# Side-chain changes in a minibinder against an SRPBCC family protein

A tryptophan on a β-strand is the landmark of this site on the target, an SRPBCC family protein from Actinomycetes. Beside it runs a largely hydrophobic surface bordered by arginines. All structures and binding effects described here were predicted by computer, and none was measured at the bench.

Target sequence: MTADVRVARRVAVPADVAWHVLTDWPAQGSWMPLTRVRVAGPGDGREVGARLEAWTGVGRAGFLDTMVVTAWEPPRRCEVLHTGRLVRGPGIFAVRPVGEADCEVVWEEWLDLPLGVAGRVGWPVVRPLVRAGLSVALRRFAGYAERLHRLR

Starting binder, 92 residues: RKSRADRAYEDFADDYDEDFDDLGDSEDDSDDALDEQISANLFLMVQSLLIFLEAVDDPDSESFPSVVAAAIRYFRKSAARFIRALRRRAAR

In silico complex, binder last:
Amino acid sequence: MTADVRVARRVAVPADVAWHVLTDWPAQGSWMPLTRVRVAGPGDGREVGARLEAWTGVGRAGFLDTMVVTAWEPPRRCEVLHTGRLVRGPGIFAVRPVGEADCEVVWEEWLDLPLGVAGRVGWPVVRPLVRAGLSVALRRFAGYAERLHRLR
Amino acid sequence: RKSRADRAYEDFADDYDEDFDDLGDSEDDSDDALDEQISANLFLMVQSLLIFLEAVDDPDSESFPSVVAAAIRYFRKSAARFIRALRRRAAR
């Protein structure tokens, strides 16, 4: 089944570096604006069954994106299931080596939006906006990961 | 009653705070800076829309009026910044 939104970006760091930065869940706010992530429960979120909670917002205006890790295939791929009220469906983060010093990061989402929300906004309007947002997020991720890698 | 968003905010209570106004505003006119402003404000428009959609999905929440007003305000501000950045880019 084709993802509702798919974005991909070349990152000028080795694949394993991108993977570790990407899956450092609490650090996601360093590259995803207005977002704070925590691991709900014990551990670092790097295993099947891990629960993640992401808050996106300013002050009291925001939304909660809850996830459970459903596949964990380091250092290449993880799958989550979004379990929130607004954001629902599978998501995939993948990292593919391109060479020894760079990689491609792929982010895919299958969005099962509530019928009322879809009816009010219209899926044809929402999908390109979400794609644009995820593209900006990956651009910021690449800059963040490249900056961290240079400083080692 | 507190919304899910209000409860979530309390759980994340100001460990790291990021101001909306800081993300999308720059005086730099270089092509890279303008492209960043365009992208950042588009992202902020998208996030504001999602905040609005979450709020209207729970209209009985005691925070509903203030969250909806904030979401609309943020959307209008990011849209204005987006348009200004596009105009500045086009003028080059």

At the start, the binder's first helix gathered Ala5, Ala8, Tyr9 and Phe12 around that tryptophan, target Trp55. Its third helix stretched across the site from target Arg140 to Arg85. Each step altered the incumbent, meaning the best design so far, and changes were carried forward only if the variant replaced it.

## Step 1: D35W

Binder Asp35, in helix 3, only grazed target Arg139. With tryptophan there, the prediction was essentially level, and the starting design stayed. The indole also merely brushed Arg139, so its bulk apparently found little surface to cover.

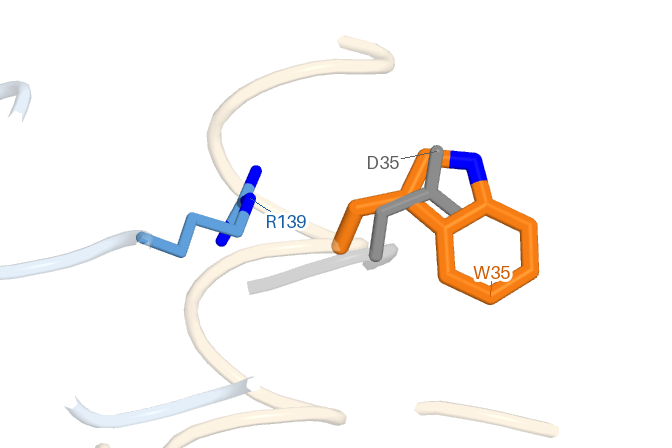
D35W beside target Arg139, with the old side chain in gray, the new one in orange and the target in blue. In every panel, a dashed line is a polar contact in that particular model; only those that persist from model to model count as bonds in the text.

## Step 2: E18Q

Glutamine replaced binder Glu18, a helix 2 residue with no lasting target contact. The model rated the two designs about equally, and the change was dropped. Gln18 lay against target Leu34 and hydrogen-bonded to its backbone, but such a bond may do little more than replace one to water.

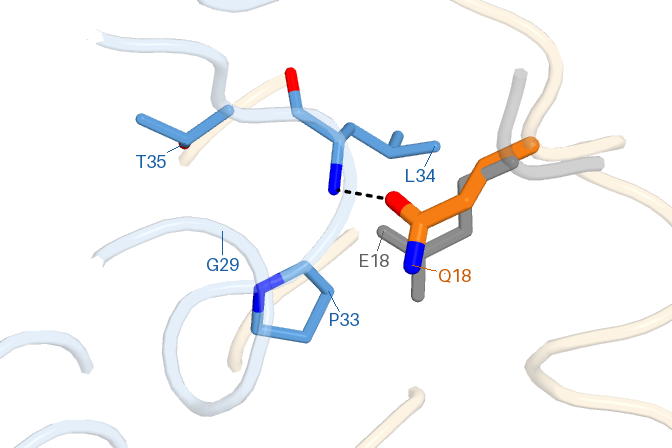
E18Q with target Gly29, Pro33, Leu34 and Thr35.

## Step 3: D11I+F43R

Binder Asp11, in helix 1, skimmed target Arg38, while Phe43, in helix 3, rested on target Pro33, Gly133 and Val136. The double change scored below the incumbent, and the model could not place the variant reliably. A charge driven into that nonpolar patch is a plausible cause, though Ile11 may have contributed.

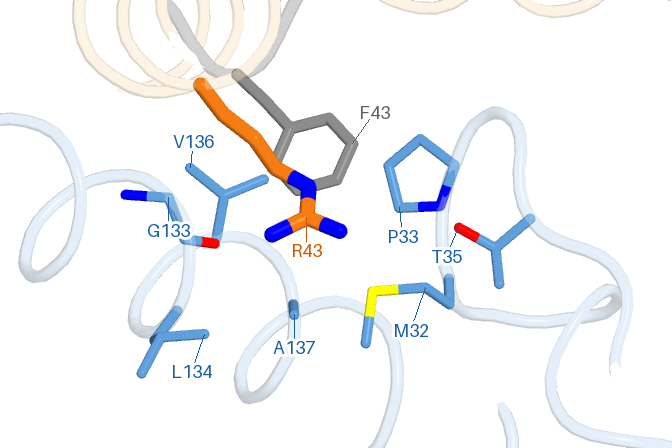
F43R among target residues including Met32, Pro33, Gly133 and Val136.

## Step 4: E18M

Binder Glu18, still without a steady partner, became methionine. The modelled interface neither improved nor deteriorated appreciably, so glutamate remained. Met18 found no partner either, and binder Glu54 lost its salt bridge to target Arg85. Position 18 seemed fairly indifferent to side-chain chemistry.

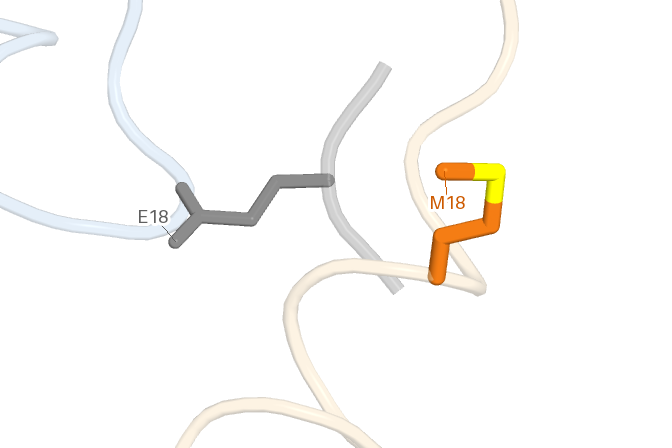
E18M, with the old binder overlaid on the new pose and no target residue near enough to draw.

## Step 5: E36Y

In helix 3, binder Glu36 formed a salt bridge with target Arg140. Tyrosine in its place came out far ahead in the prediction, and this variant became the incumbent.

The ring lay on target Val136 and Arg139. Binder Ser39 and Phe43 gave up their packing on Val136, and Ser39 lost its hydrogen bond to Arg139, while binder Leu42 reached target Leu129 and binder Gln47 reached target Phe63. Covering a valine and an arginine with an aromatic face was probably worth more than an exposed ion pair.

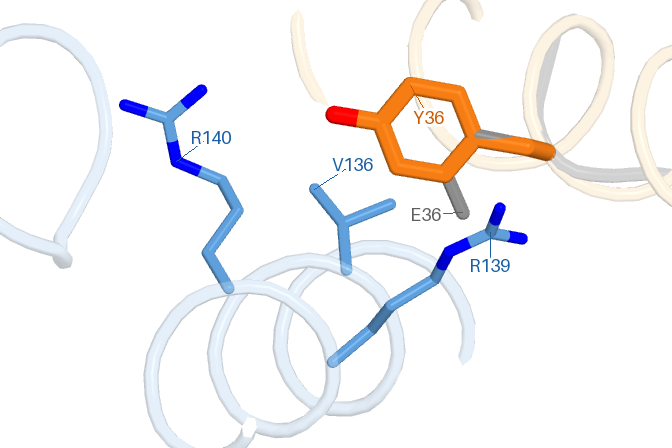
E36Y with target Val136, Arg139 and Arg140, the old binder overlaid on the new pose.

## Step 6: R4K+I51M

Binder Arg4, in helix 1, sat near the like charge of target Arg85, and Ile51, in helix 3, lay against target Ala61 and Gly62. With lysine and methionine substituted, the modelled interface deteriorated sharply. Lys4 held no stable contact, Met51 kept the isoleucine's partners, and binder Phe12 lost target Ala54. Flexible methionine may fit less snugly, but neither change was tested alone.

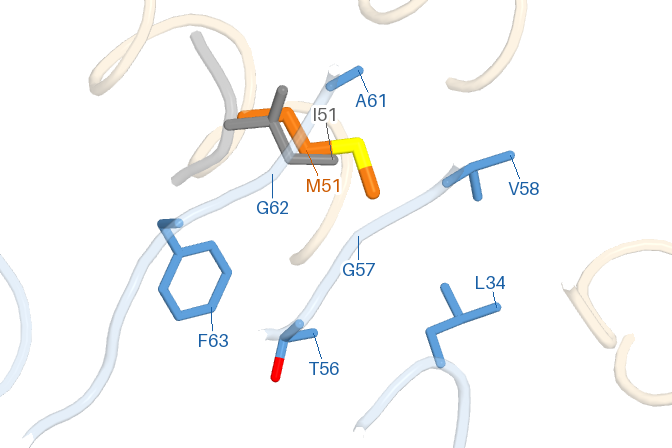
I51M with nearby target residues, including Ala61, Gly62 and Phe63.

## Step 7: S39V

Binder Ser39, in helix 3, now made only glancing contact with target Ala132 and Val136. Valine there left the design less likely to bind, by the model. It did pack against Val136, but a branched side chain may have crowded the place where the binder and target helices meet.

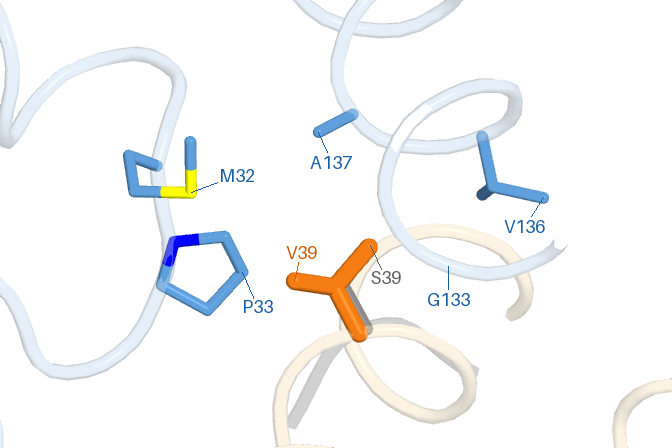
S39V near target Gly133, Val136 and Ala137, the old binder overlaid on the new pose.

## Step 8: D57K

This change reversed the charge of binder Asp57, which was salt-bridged to target Arg85 at the end of helix 3. The variant fell behind in the prediction. Lys57 still touched Arg85 and hydrogen-bonded to its backbone, but trading attraction for repulsion probably outweighed that bond.

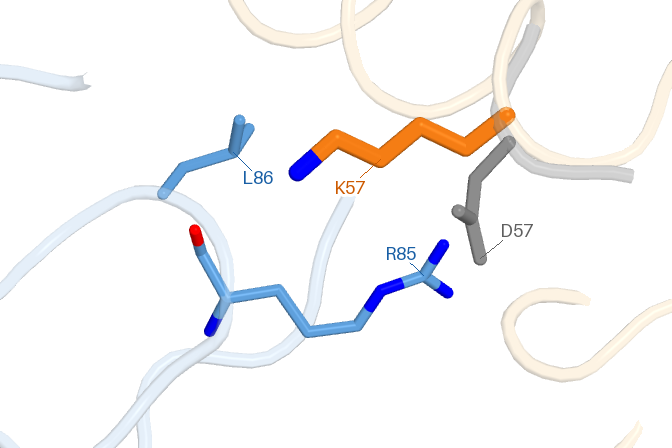
D57K beside target Arg85 and Leu86.

## Step 9: F12L+L53A

Binder Phe12 spanned two target strands, touching Arg36 through Arg38 and Glu53 through Trp55, with a backbone hydrogen bond to Arg36. Binder Leu53, in helix 3, leaned on target Leu86. Shrinking both put the design far below the incumbent, and no trustworthy binding arrangement emerged. Lost nonpolar surface is the likely reason, though each position's share is unknown.

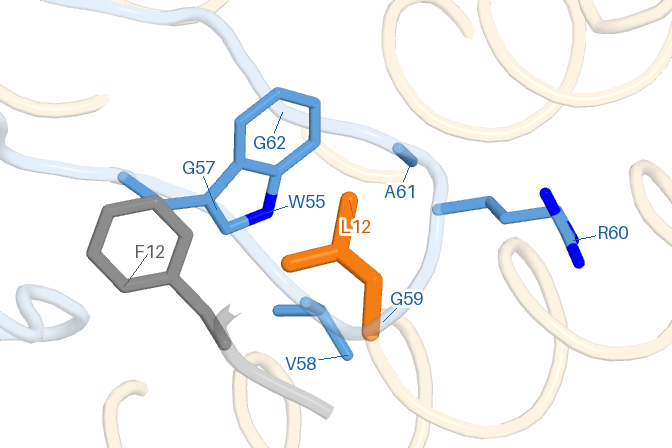
F12L, the variant overlaid on the earlier design's pose, with target Trp55 and Gly57 through Gly62.

## Step 10: Y36D+V46I

Along helix 3, binder Tyr36 covered target Val136 and Arg139, and binder Val46 met target Leu129. The model judged the aspartate and isoleucine variant much less likely to bind. Asp36 formed a salt bridge with Arg139, and Ile46 stayed on Leu129. Losing the ring would explain this and agree with step 5, although a cost from isoleucine cannot be excluded.

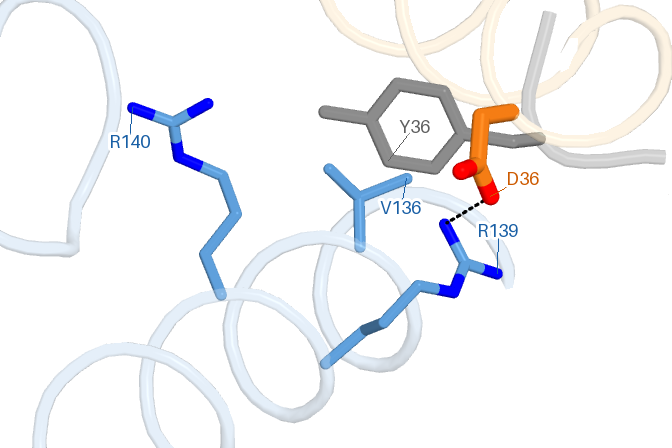
Y36D with target Val136, Arg139 and Arg140.

## Step 11: F12G+L23V

Glycine replaced binder Phe12, with its broad footprint on the target's strands, and valine replaced Leu23, which touched target Pro33 from helix 2. The pair finished far behind in the prediction.

Gly12 had no persistent contact, Val23 moved to target Leu34 and Val58, and the whole binder shifted. In helix 1, Ala5, Asp6 and Ala8 parted from target Trp55, Arg60 and Leu64, respectively. This suggests that the phenyl ring had anchored the helix, though glycine's flexibility or Val23 could also have mattered.

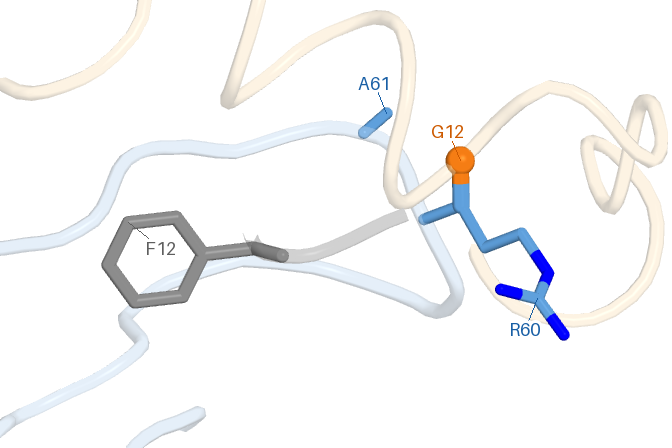
F12G with target Arg60 and Ala61, the old binder overlaid on the new pose.

## Step 12: L50M

Binder Leu50, in helix 3, nestled against target Phe63 and Leu86. Methionine scored on a par with it, and leucine was retained. Met50 kept the same neighbours, and a salt bridge appeared between binder Asp15 and target Arg36. The patch seemed to accept either similarly sized hydrophobic residue.

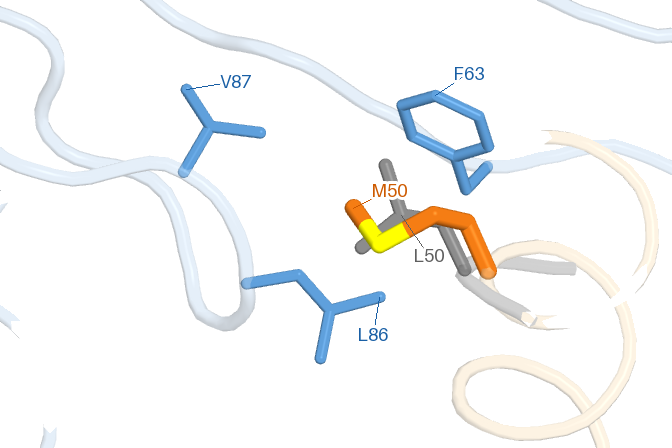
L50M with target Phe63, Leu86 and Val87.

## Step 13: Y9N

Binder Tyr9 lay across target Trp55, Gly59 and Arg60. On changing it to asparagine, the modelled interface deteriorated greatly. Asn9 hydrogen-bonded to Trp55 and the backbone of target Gly62, and binder Ala13 gained contacts. However, binder Ala5 and Ala8 came off Trp55, and Asp6 lost its salt bridge to Arg60. The new polar bonds apparently could not seat the helix as tyrosine had.

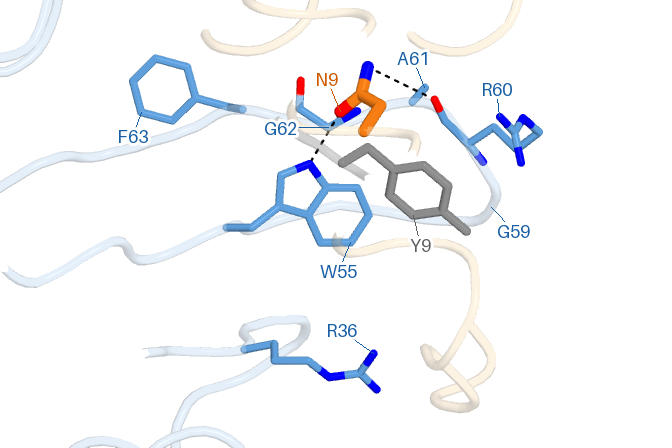
Y9N among target residues including Trp55, Gly59, Arg60 and Gly62.

## Step 14: S39G

Binder Ser39, lightly touching target Ala132 and Val136, was trimmed to glycine. This design scored above the incumbent and replaced it. Gly39 only skimmed target Ala132, Gly133 and Val136, but binder Tyr36 gained a hydrogen bond to target Arg140. Glycine usually costs helix stability, yet here the extra room may have let the tyrosine settle, consistent with valine's poorer showing.

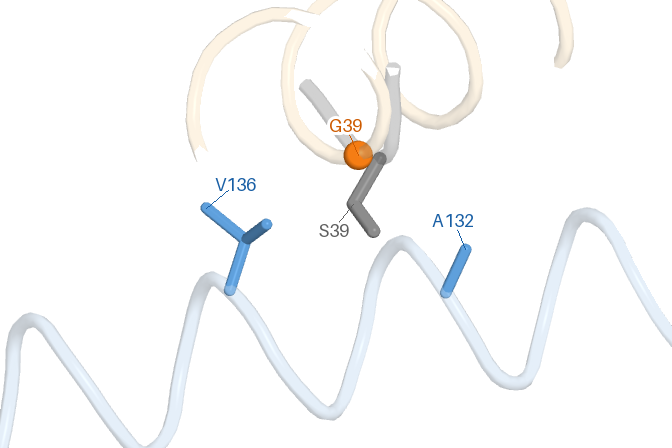
S39G opposite target Ala132 and Val136.

## Step 15: A5T

The methyl group of binder Ala5 sat against target Trp55. With threonine there, the design was far less likely to bind, by the model. Thr5 still touched Trp55, so the contacts do not explain the drop. A β-branched, polar residue may suit both the helix and the indole less well.

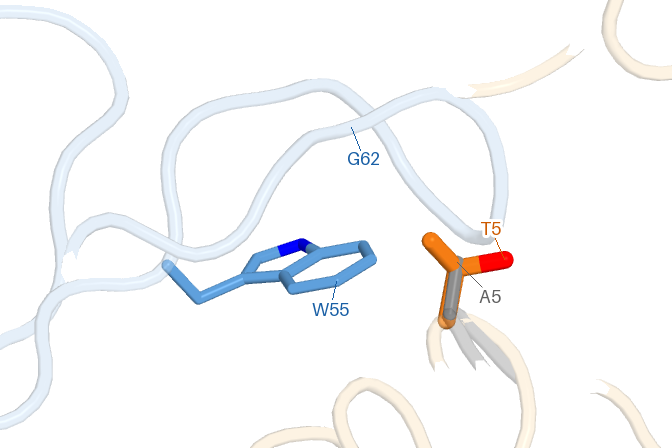
A5T with target Trp55 and Gly62.

## Step 16: Y9F

This change removed just the hydroxyl from binder Tyr9, the residue lying on target Trp55, Gly59 and Arg60. The variant scored far below the incumbent, and its position on the target was uncertain. Taken with Y9N, this suggests that both ring and hydroxyl mattered, although no hydrogen bond from that hydroxyl had been identified.

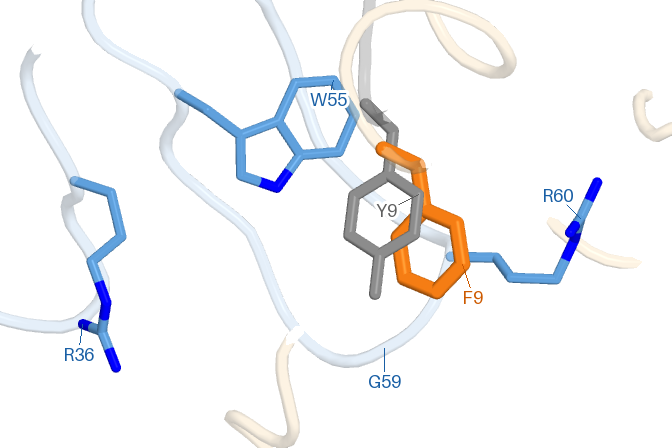
Y9F with target Arg36, Trp55, Gly59 and Arg60.

## Step 17: G39Y

Tyrosine replaced binder Gly39, which lay just within reach of target Ala132, Gly133 and Val136. The prediction put it a long way behind. Tyr39 did contact Ala132, but its bulk probably hindered the helices' close approach. Every variant here fitted a preference for the smallest side chain.

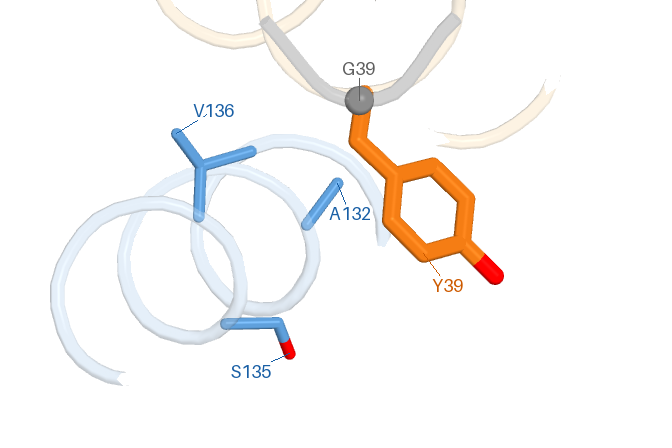
G39Y with target Ala132, Ser135 and Val136.

## Step 18: Y16G+L42A

Binder Tyr16, in the loop after helix 1, brushed target Arg36, while Leu42, in helix 3, rested on target Leu129 and Ala132. With glycine and alanine in their places, the modelled interface improved, and both changes were kept.

Gly16 made no regular contact, Ala42 retained Leu129, and binder Phe82, in helix 4, now reached that leucine too. The smaller residue at 42 may have made room for Phe82, or glycine may have relaxed the loop; the two effects were not separated.

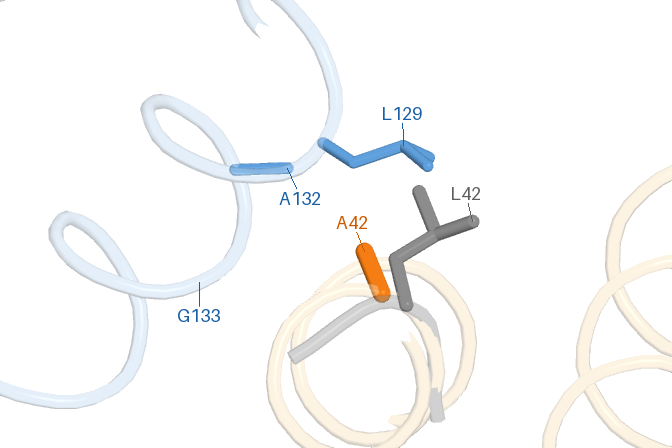
L42A with target Leu129, Ala132 and Gly133.

## Y16G+E36Y+S39G+L42A together

The best design overall carried these four changes. It came out far ahead of the start in the prediction, and its interface was modelled with confidence.

Final binder: RKSRADRAYEDFADDGDEDFDDLGDSEDDSDDALDYQIGANAFLMVQSLLIFLEAVDDPDSESFPSVVAAAIRYFRKSAARFIRALRRRAAR

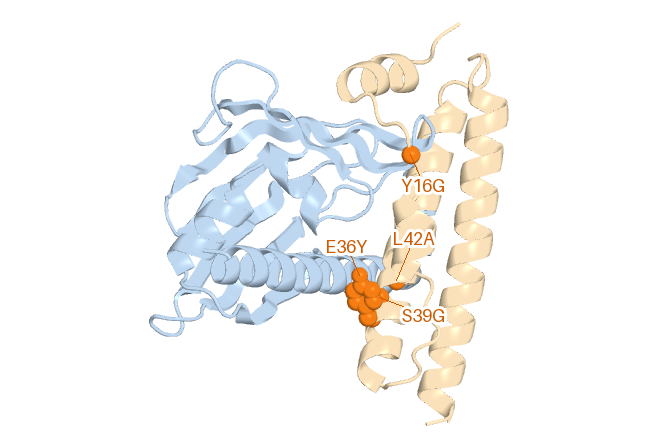
The whole final complex, with the target in pale blue, the binder in pale orange and side chains that differ from the start as orange spheres.

## What this target wants from a binder

Around target Trp55, the predictions favored alanine at binder position 5 and, specifically, tyrosine at 9. They also pointed to phenylalanine at 12, although it was only changed alongside other residues.

Against the target's helix, they favored tyrosine over an acid at binder position 36, covering target Val136, Arg139 and Arg140, with glycine one turn along at 39. Alanine at 42 was favored together with glycine at 16. Binder Phe43, Val46, Ile51 and Leu53 supplied further hydrophobic contact, with leucine or methionine serving about equally at 50. Aspartate was preferred to lysine at 57, facing target Arg85, while the changes at 18 and 35 made little difference.

The predictions argued against bulk at 39, threonine at 5, smaller residues at 9 or 12, and positive charge at 57 or, less certainly, 43. New hydrogen bonds and salt bridges did not make up for lost aromatic packing in the modelled interface.